Edits to a minibinder against the bacterial peroxiredoxin OsmC

Target, peroxiredoxin OsmC: MEKSGSAVWSGGLQDGKGNISTGSGVLDNVPYGFNARFEQGPGTNPEELIGAAHAACFTMALSGKLGEAGMRANALMTTAKVTLDKVDGEYAITAIHLNLIASIPGANRAAFEDAAMQAKLGCPVSKLLNARITLETRLDN

Starting minibinder: GGSSSSLSESEKRMEIEFIEAASAQLVAAINAAIASLEAMVEAAGGDDDDAKAMIRFLRRLRKRAAKERDKQIEEVEASS

The two are predicted to dock like this:
């Protein structure tokens, strides 16, 4: 039950506006609309939602791997760029690029990079998406 | 056991909880996207083939997410 998504819409298709929420509160009344679906305007779209879920999964996995290596981040900021293509009339995710900016005072760079690679490969959403996933990192230690 | 030194069992529980949380967050995002797209299709009188294709993709992804969650949990439980 707590794993729900919902939407509210008012107005017509092109001049209306909608908002989406999740039962967990991760999304809370976030704009979603016709223009955002296709043109990267205000609001969100399916690829951004999938990207946010993947970035969250990766960042949580990374926090765990860092802890196993004795590191605690001040901040982890991950963005996921999802490439969604139509192949023979059907949508597929063909690529995801993860960009991580991390602030971890005193971090060992090799250990950090290893933890980030493990999180990319091991997070549950990475395994699910069956897409080409690339990772770029920046560490402020 | 109730020993604090049962690290393998504790690690399994944490991993399962993480798998479930990650799956739930993805599914909630998918459900929200489907709901919005269904509203758009209805407002268009059913004449939005691209939105319908996206809904089909999202439904496939949701089904795959549930299957993958169960598989990953089973693999963790079987690991020791």
């Amino acid at each position: 039950m707590e794993k729900s998504g919902s939407a509210v819409w008012s107005g017509g298709l092109q001049d209306g506006k909608g908002n989406i929420s999740t039962g967990s509160g991760v999304l809370d009344n976030v704009p979603y609309g016709f223009n955002a679906r296709f043109e990267q305007g205000p609001g969100t779209n399916p690829e951004e939602l999938i990207g946010a879920a993947h970035a969250a999964c990766f960042t949580m996995a990374l926090s765990g791997k860092l802890g196993e290596a004795g590191m605690r981040a001040n901040a982890l900021m991950t963005t996921a760029k999802v490439t969604l293509d139509k192949v023979d009339g059907e949508y597929a995710i063909t690529a995801i690029h993860l960009n991580l900016i991390a602030s971890i005072p005193g971090a060992n760079r090799a250990a950090f990079e290893d933890a980030a690679m493990q999180a990319k490969l091991g997070c549950p959403v990475s395994k699910l998406l069956n897409a080409r996933i690339t990772l770029e990192t920046r560490l402020d230690n | 056991g109730g020993s604090s030194s049962s690290l393998s069992e504790s690690e399994k529980r944490m991993e399962i909880e993480f798998i479930e949380a990650a799956s739930a967050q993805l599914v909630a995002a998918i459900n929200a996207a489907i709901a919005s797209l269904e509203a758009m299709v209805e407002a268009a009188g059913g004449d939005d083939d691209d939105a319908k294709a996206m809904i089909r993709f999202l439904r496939r992804l949701r089904k795959r997410a549930a299957k993958e969650r169960d598989k990953q949990i089973e693999e963790v439980e079987a690991s020791s």

All structures and effects on binding described here are computed predictions, not measurements.

Step 1. E68D has a large negative predicted effect relative to the starting design, which remains the template (the best design so far). In the binder's second helix, E68 packs against target L128, whereas the variant cannot be placed on the target with confidence. Aspartate keeps the charge but is a methylene shorter, so reach probably matters here.

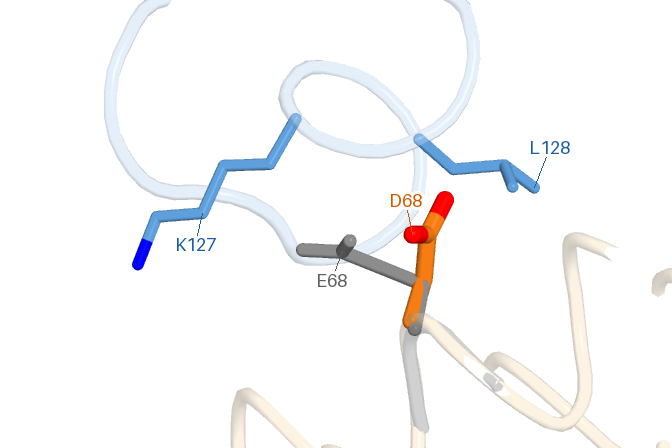
E68D overlaid on the template's pose near target K127 and L128, with the old side chain gray, the new one orange and target residues blue. Throughout, dashed lines are the polar contacts of just the one model drawn; only those that persist from model to model count as bonds in the text.

Step 2. For A29M+A66P, the predicted effect is strongly positive, and the variant becomes the template. On the first helix, A29 reaches only target L49, while the longer, flexible methionine also covers V26 and L27. Position 66 has no steady target contact as either residue. Binder L61 trades target I50 for L129, and binder R64 stops packing on L128. Filling a hydrophobic patch with M29 is the likeliest explanation, although neither edit is tested alone.

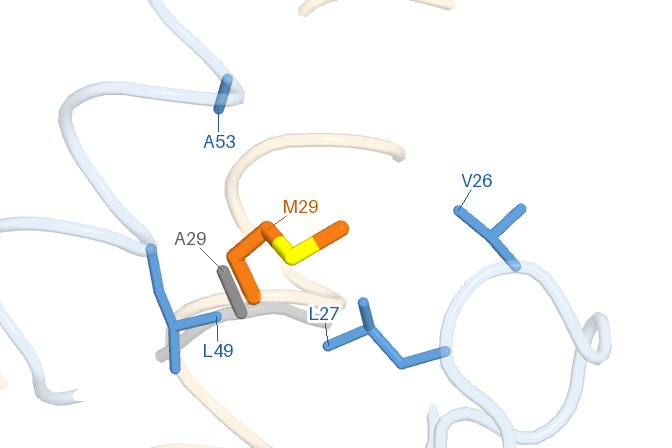
A29M with target V26, L27, L49 and A53.

Step 3. A28Y+M54Y gives a strongly negative predicted effect and is discarded. A28 only grazes target S4 and T22, and tyrosine there finds no steady partner. On the second helix, M54 lies against target P46, L84 and Y91; Y54 loses Y91 but hydrogen-bonds to the E47 backbone. Some packing appears elsewhere, yet binder A22 and L26 lose target C57 and A53, respectively, and the salt bridge from binder D50 to target R37 breaks. A rigid ring at 54 may disturb the fit, though either edit could be responsible.

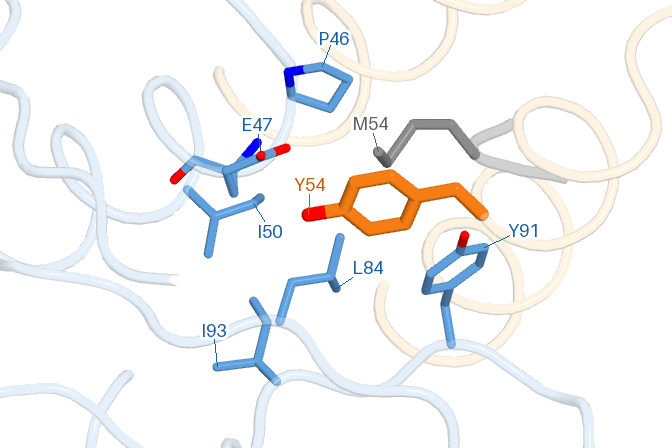
M54Y with target P46, E47, I50, L84, Y91 and I93.

Step 4. With R56K, the predicted effect is neutral, and the template is unchanged. Binder R56 forms a salt bridge with target E90, which lysine only brushes despite having the same charge. The bridge therefore seems to contribute little.

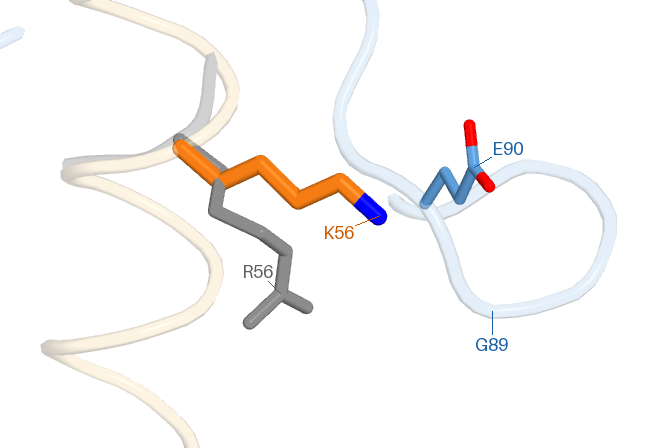
R56K with target G89 and E90.

Step 5. The predicted effect of R56F+L61I is large and negative, so the pair is dropped. In the template, R56 pairs with target E90 and L61 packs against target L128 and L129; the variant has no reliable bound arrangement. Since weakening the bridge is tolerated in step 4, the cause may be the aromatic bulk at 56 or the β-branched isoleucine, which changes the packing shape and suits a helix less well.

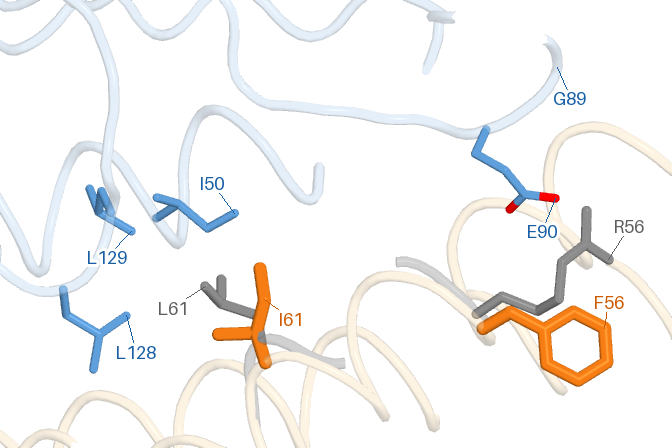
R56F and L61I overlaid on the template's pose, with target I50, G89, E90, L128 and L129.

Step 6. A53H+F57W is rejected, with a strongly negative predicted effect. Histidine retains the contact that binder A53 makes with target Y91. F57 rests on target L84, Y91, A92 and I93, and tryptophan exchanges A92 for I50. Nearby, binder D50 loses its bridge to target R37 and its packing on Y91, and binder R56 loses E90. Enlarging two residues a helical turn apart plausibly crowds the surface around Y91.

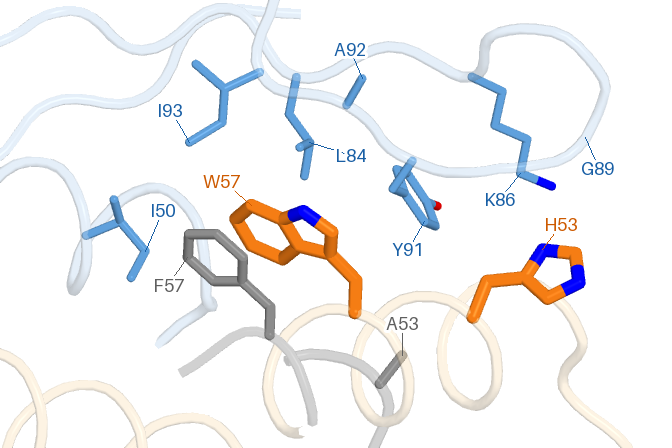
A53H and F57W with target I50, L84, K86, Y91, A92 and I93.

Step 7. A44Y+E68W also has a large negative predicted effect and is not kept. A44 lies at the fringe, just touching target L13, while E68 packs along target K127 and L128. With both aromatics present, the binder's placement is uncertain. Taken with step 1, this suggests that position 68 needs the length and shape of glutamate, but A44Y may contribute.

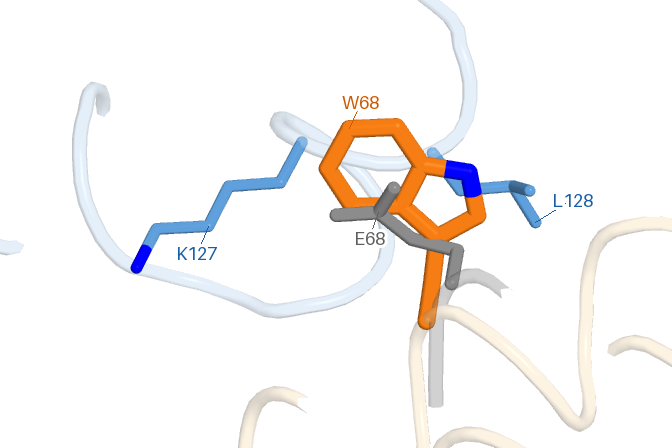
E68W with target K127 and L128.

Step 8. For A32E+L37M the predicted effect is negative, and the template stands. A32 lightly touches several target residues, including I20 and L49, whereas E32 only skims G41. Methionine firms up the light contact of binder L37 with target P46. However, the whole binder shifts: its F18 gains target F34, while its A22, L26 and M29 lose target C57, A53 and L27, respectively. A larger, charged side chain at 32 may force this move, though the edits are not separated.

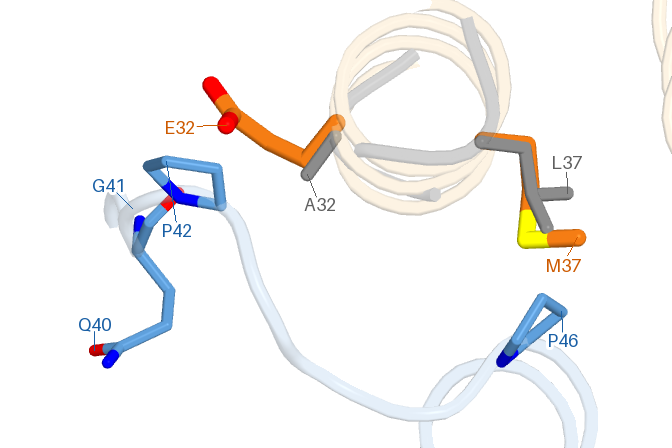
A32E and L37M with target Q40, G41, P42 and P46, the old binder overlaid on the new pose.

Step 9. A33R+R64I produces a sharply negative predicted effect and is set aside. Binder A33 packs on target P46, and binder R64 hydrogen-bonds to the backbone of target L128. No dependable complex emerges for the variant. Arginine may be too large for the space against P46, and the isoleucine side chain cannot donate a hydrogen bond, but their separate costs are unknown.

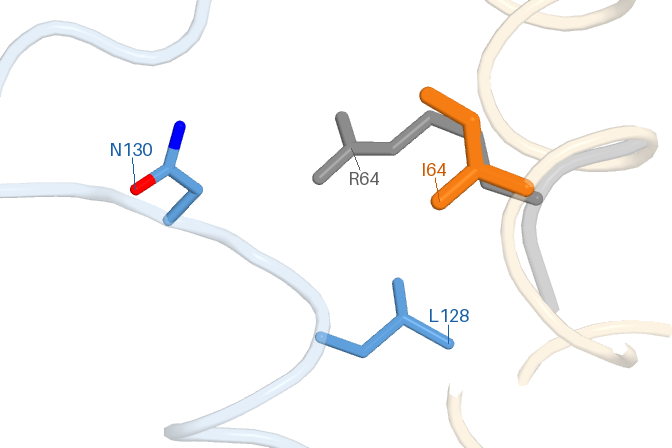
R64I overlaid on the template's pose, with target L128 and N130.

Step 10. S23I has a positive predicted effect and is carried into the template. Serine at this first-helix position has no steady partner, whereas isoleucine packs against target P124 and L128. Binder L26 also gains target I50. The gain belongs to this single edit and probably comes from covering nonpolar surface beyond the reach of a small polar residue.

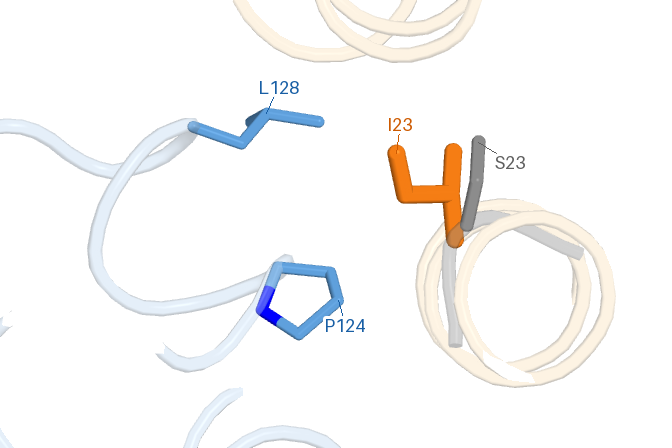
S23I with target P124 and L128.

Step 11. The predicted effect of R60L+R64K is negligible, and both arginines are retained. Binder R60 bridges to target E90 and hydrogen-bonds to the Y91 backbone, while R64 bonds to the L128 backbone. Neither replacement holds a steady contact, though binder M40 picks up target Y32. These polar links appear dispensable, so loss of the R64 bond alone is unlikely to explain step 9.

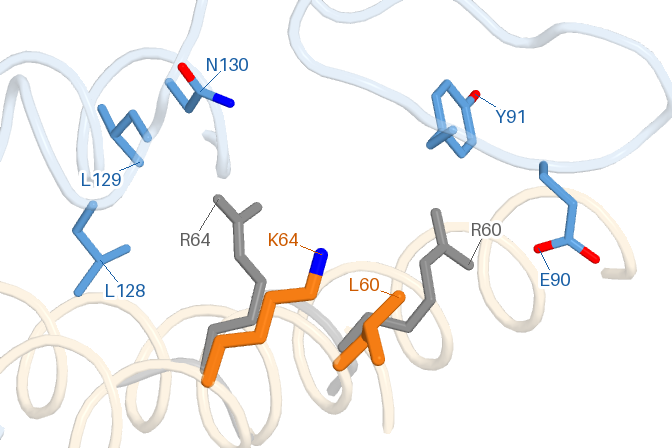
R60L and R64K with target E90, Y91, L128, L129 and N130.

Step 12. L61E+A65V is strongly negative in its predicted effect, leaving the template as it is. L61 packs against target L128 and L129, and A65 just reaches L128; the variant's position on the target is unresolved. Burying a carboxylate against leucines is generally costly, and valine adds β-branching beside them. Together with step 5, this points to a preference for leucine at 61, although both tests include a second edit.

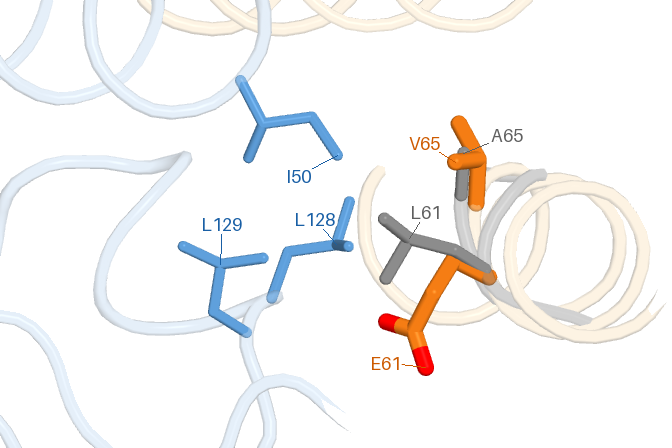
L61E and A65V with target I50, L128 and L129.

Step 13. With A21N+A51S, the predicted effect is positive, and both edits join the template. Position 21 makes no steady target contact before or after. Position 51, previously without a partner, now grazes target R37. Both edits make the binder more polar, but the contacts do not explain the gain.

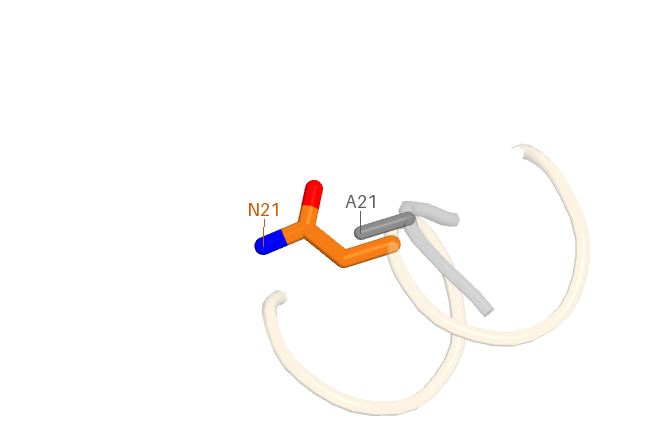
A21N, with no target residue close enough to be drawn.

Step 14. A39P+M54Y carries a large negative predicted effect and is not adopted. Proline touches target W9, where A39 has no steady contact. Y54 keeps the methionine's partners, target P46, L84 and Y91, and adds R37 and E47, hydrogen-bonding to the latter. Binder L26 loses target I50. The added contacts do not translate into better predicted binding. Proline may distort the first helix, but M54Y is also shared with step 3 and remains suspect.

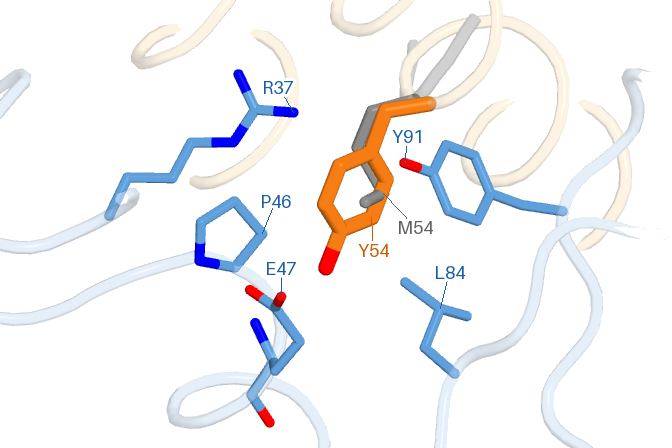
M54Y with target R37, P46, E47, L84 and Y91.

Step 15. For A22Y, the predicted effect is strongly negative, so alanine stays. Binder A22 fits against target C57 and P124. Tyrosine keeps C57 and reaches target A56 and M60 but loses P124, while neighboring binder I23 loses target L128. Other first-helix residues gain target K3 and G5. The ring probably lacks room and displaces the helix from the P124 and L128 patch.

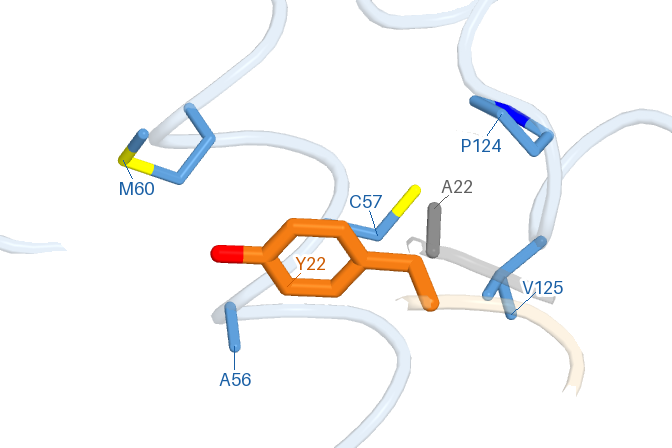
A22Y with target A56, C57, M60, P124 and V125.

Step 16. R56A is neutral in its predicted effect and is not taken forward. Alanine has no steady target contact, and the salt bridges from both binder R56 and R60 to target E90 disappear. In agreement with steps 4 and 11, pairing with E90 seems to matter little.

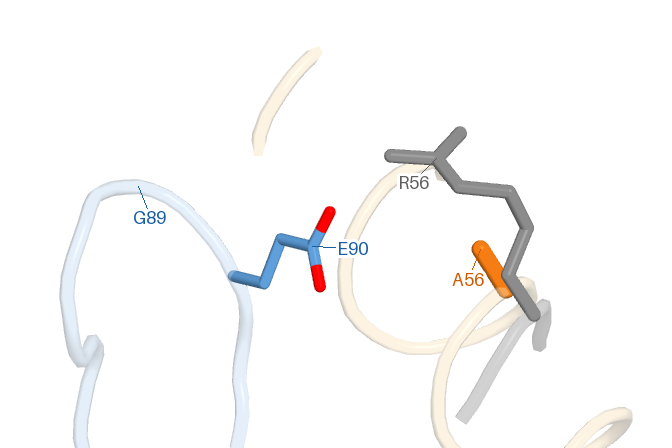
R56A with target G89 and E90.

The best design is the template from step 13, carrying A21N+S23I+A29M+A51S+A66P. Its predicted binding is far better than that of the starting design, and its interface is modelled with confidence.

Final minibinder: GGSSSSLSESEKRMEIEFIENAIAQLVAMINAAIASLEAMVEAAGGDDDDSKAMIRFLRRLRKRAPKERDKQIEEVEASS

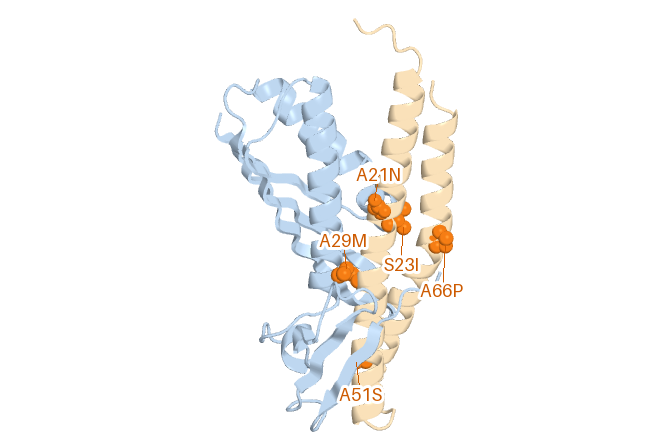
The whole final complex, with the target pale blue, the binder pale orange and side chains that differ from the start as orange spheres.

Against OsmC, the predictions favor closely fitted hydrophobic packing from both helices. On the first, binder F18, I19 and I23 gather around target P124, binder L26 covers target I50, A53, V125 and L128, and binder M29 reaches target L27 and L49. Isoleucine at 23 is the only gain traced to one edit. Position 22 favors a small residue, and paired edits suggest the same for 32, 33 and 53.

On the second helix, the predictions favor keeping flexible M54 and aromatic F57 against target L84 and Y91, leucine at 61 against target L128 and L129, and full-length glutamate at 68 along target K127 and L128. Binder D50, never edited, bridges target R37 and K86; the R37 bridge is lost in two much poorer variants and seems worth preserving. The polar contacts of binder R56, R60 and R64 appear optional, though not every replacement is necessarily tolerated.

The predictions disfavor tyrosine at 22 and aspartate at 68 most directly. Evidence from paired edits also argues against larger rings at 54 and 57, charge at 32 or 61, and proline at 39. Extra contacts appear useful when they fill available nonpolar space without displacing the existing packing.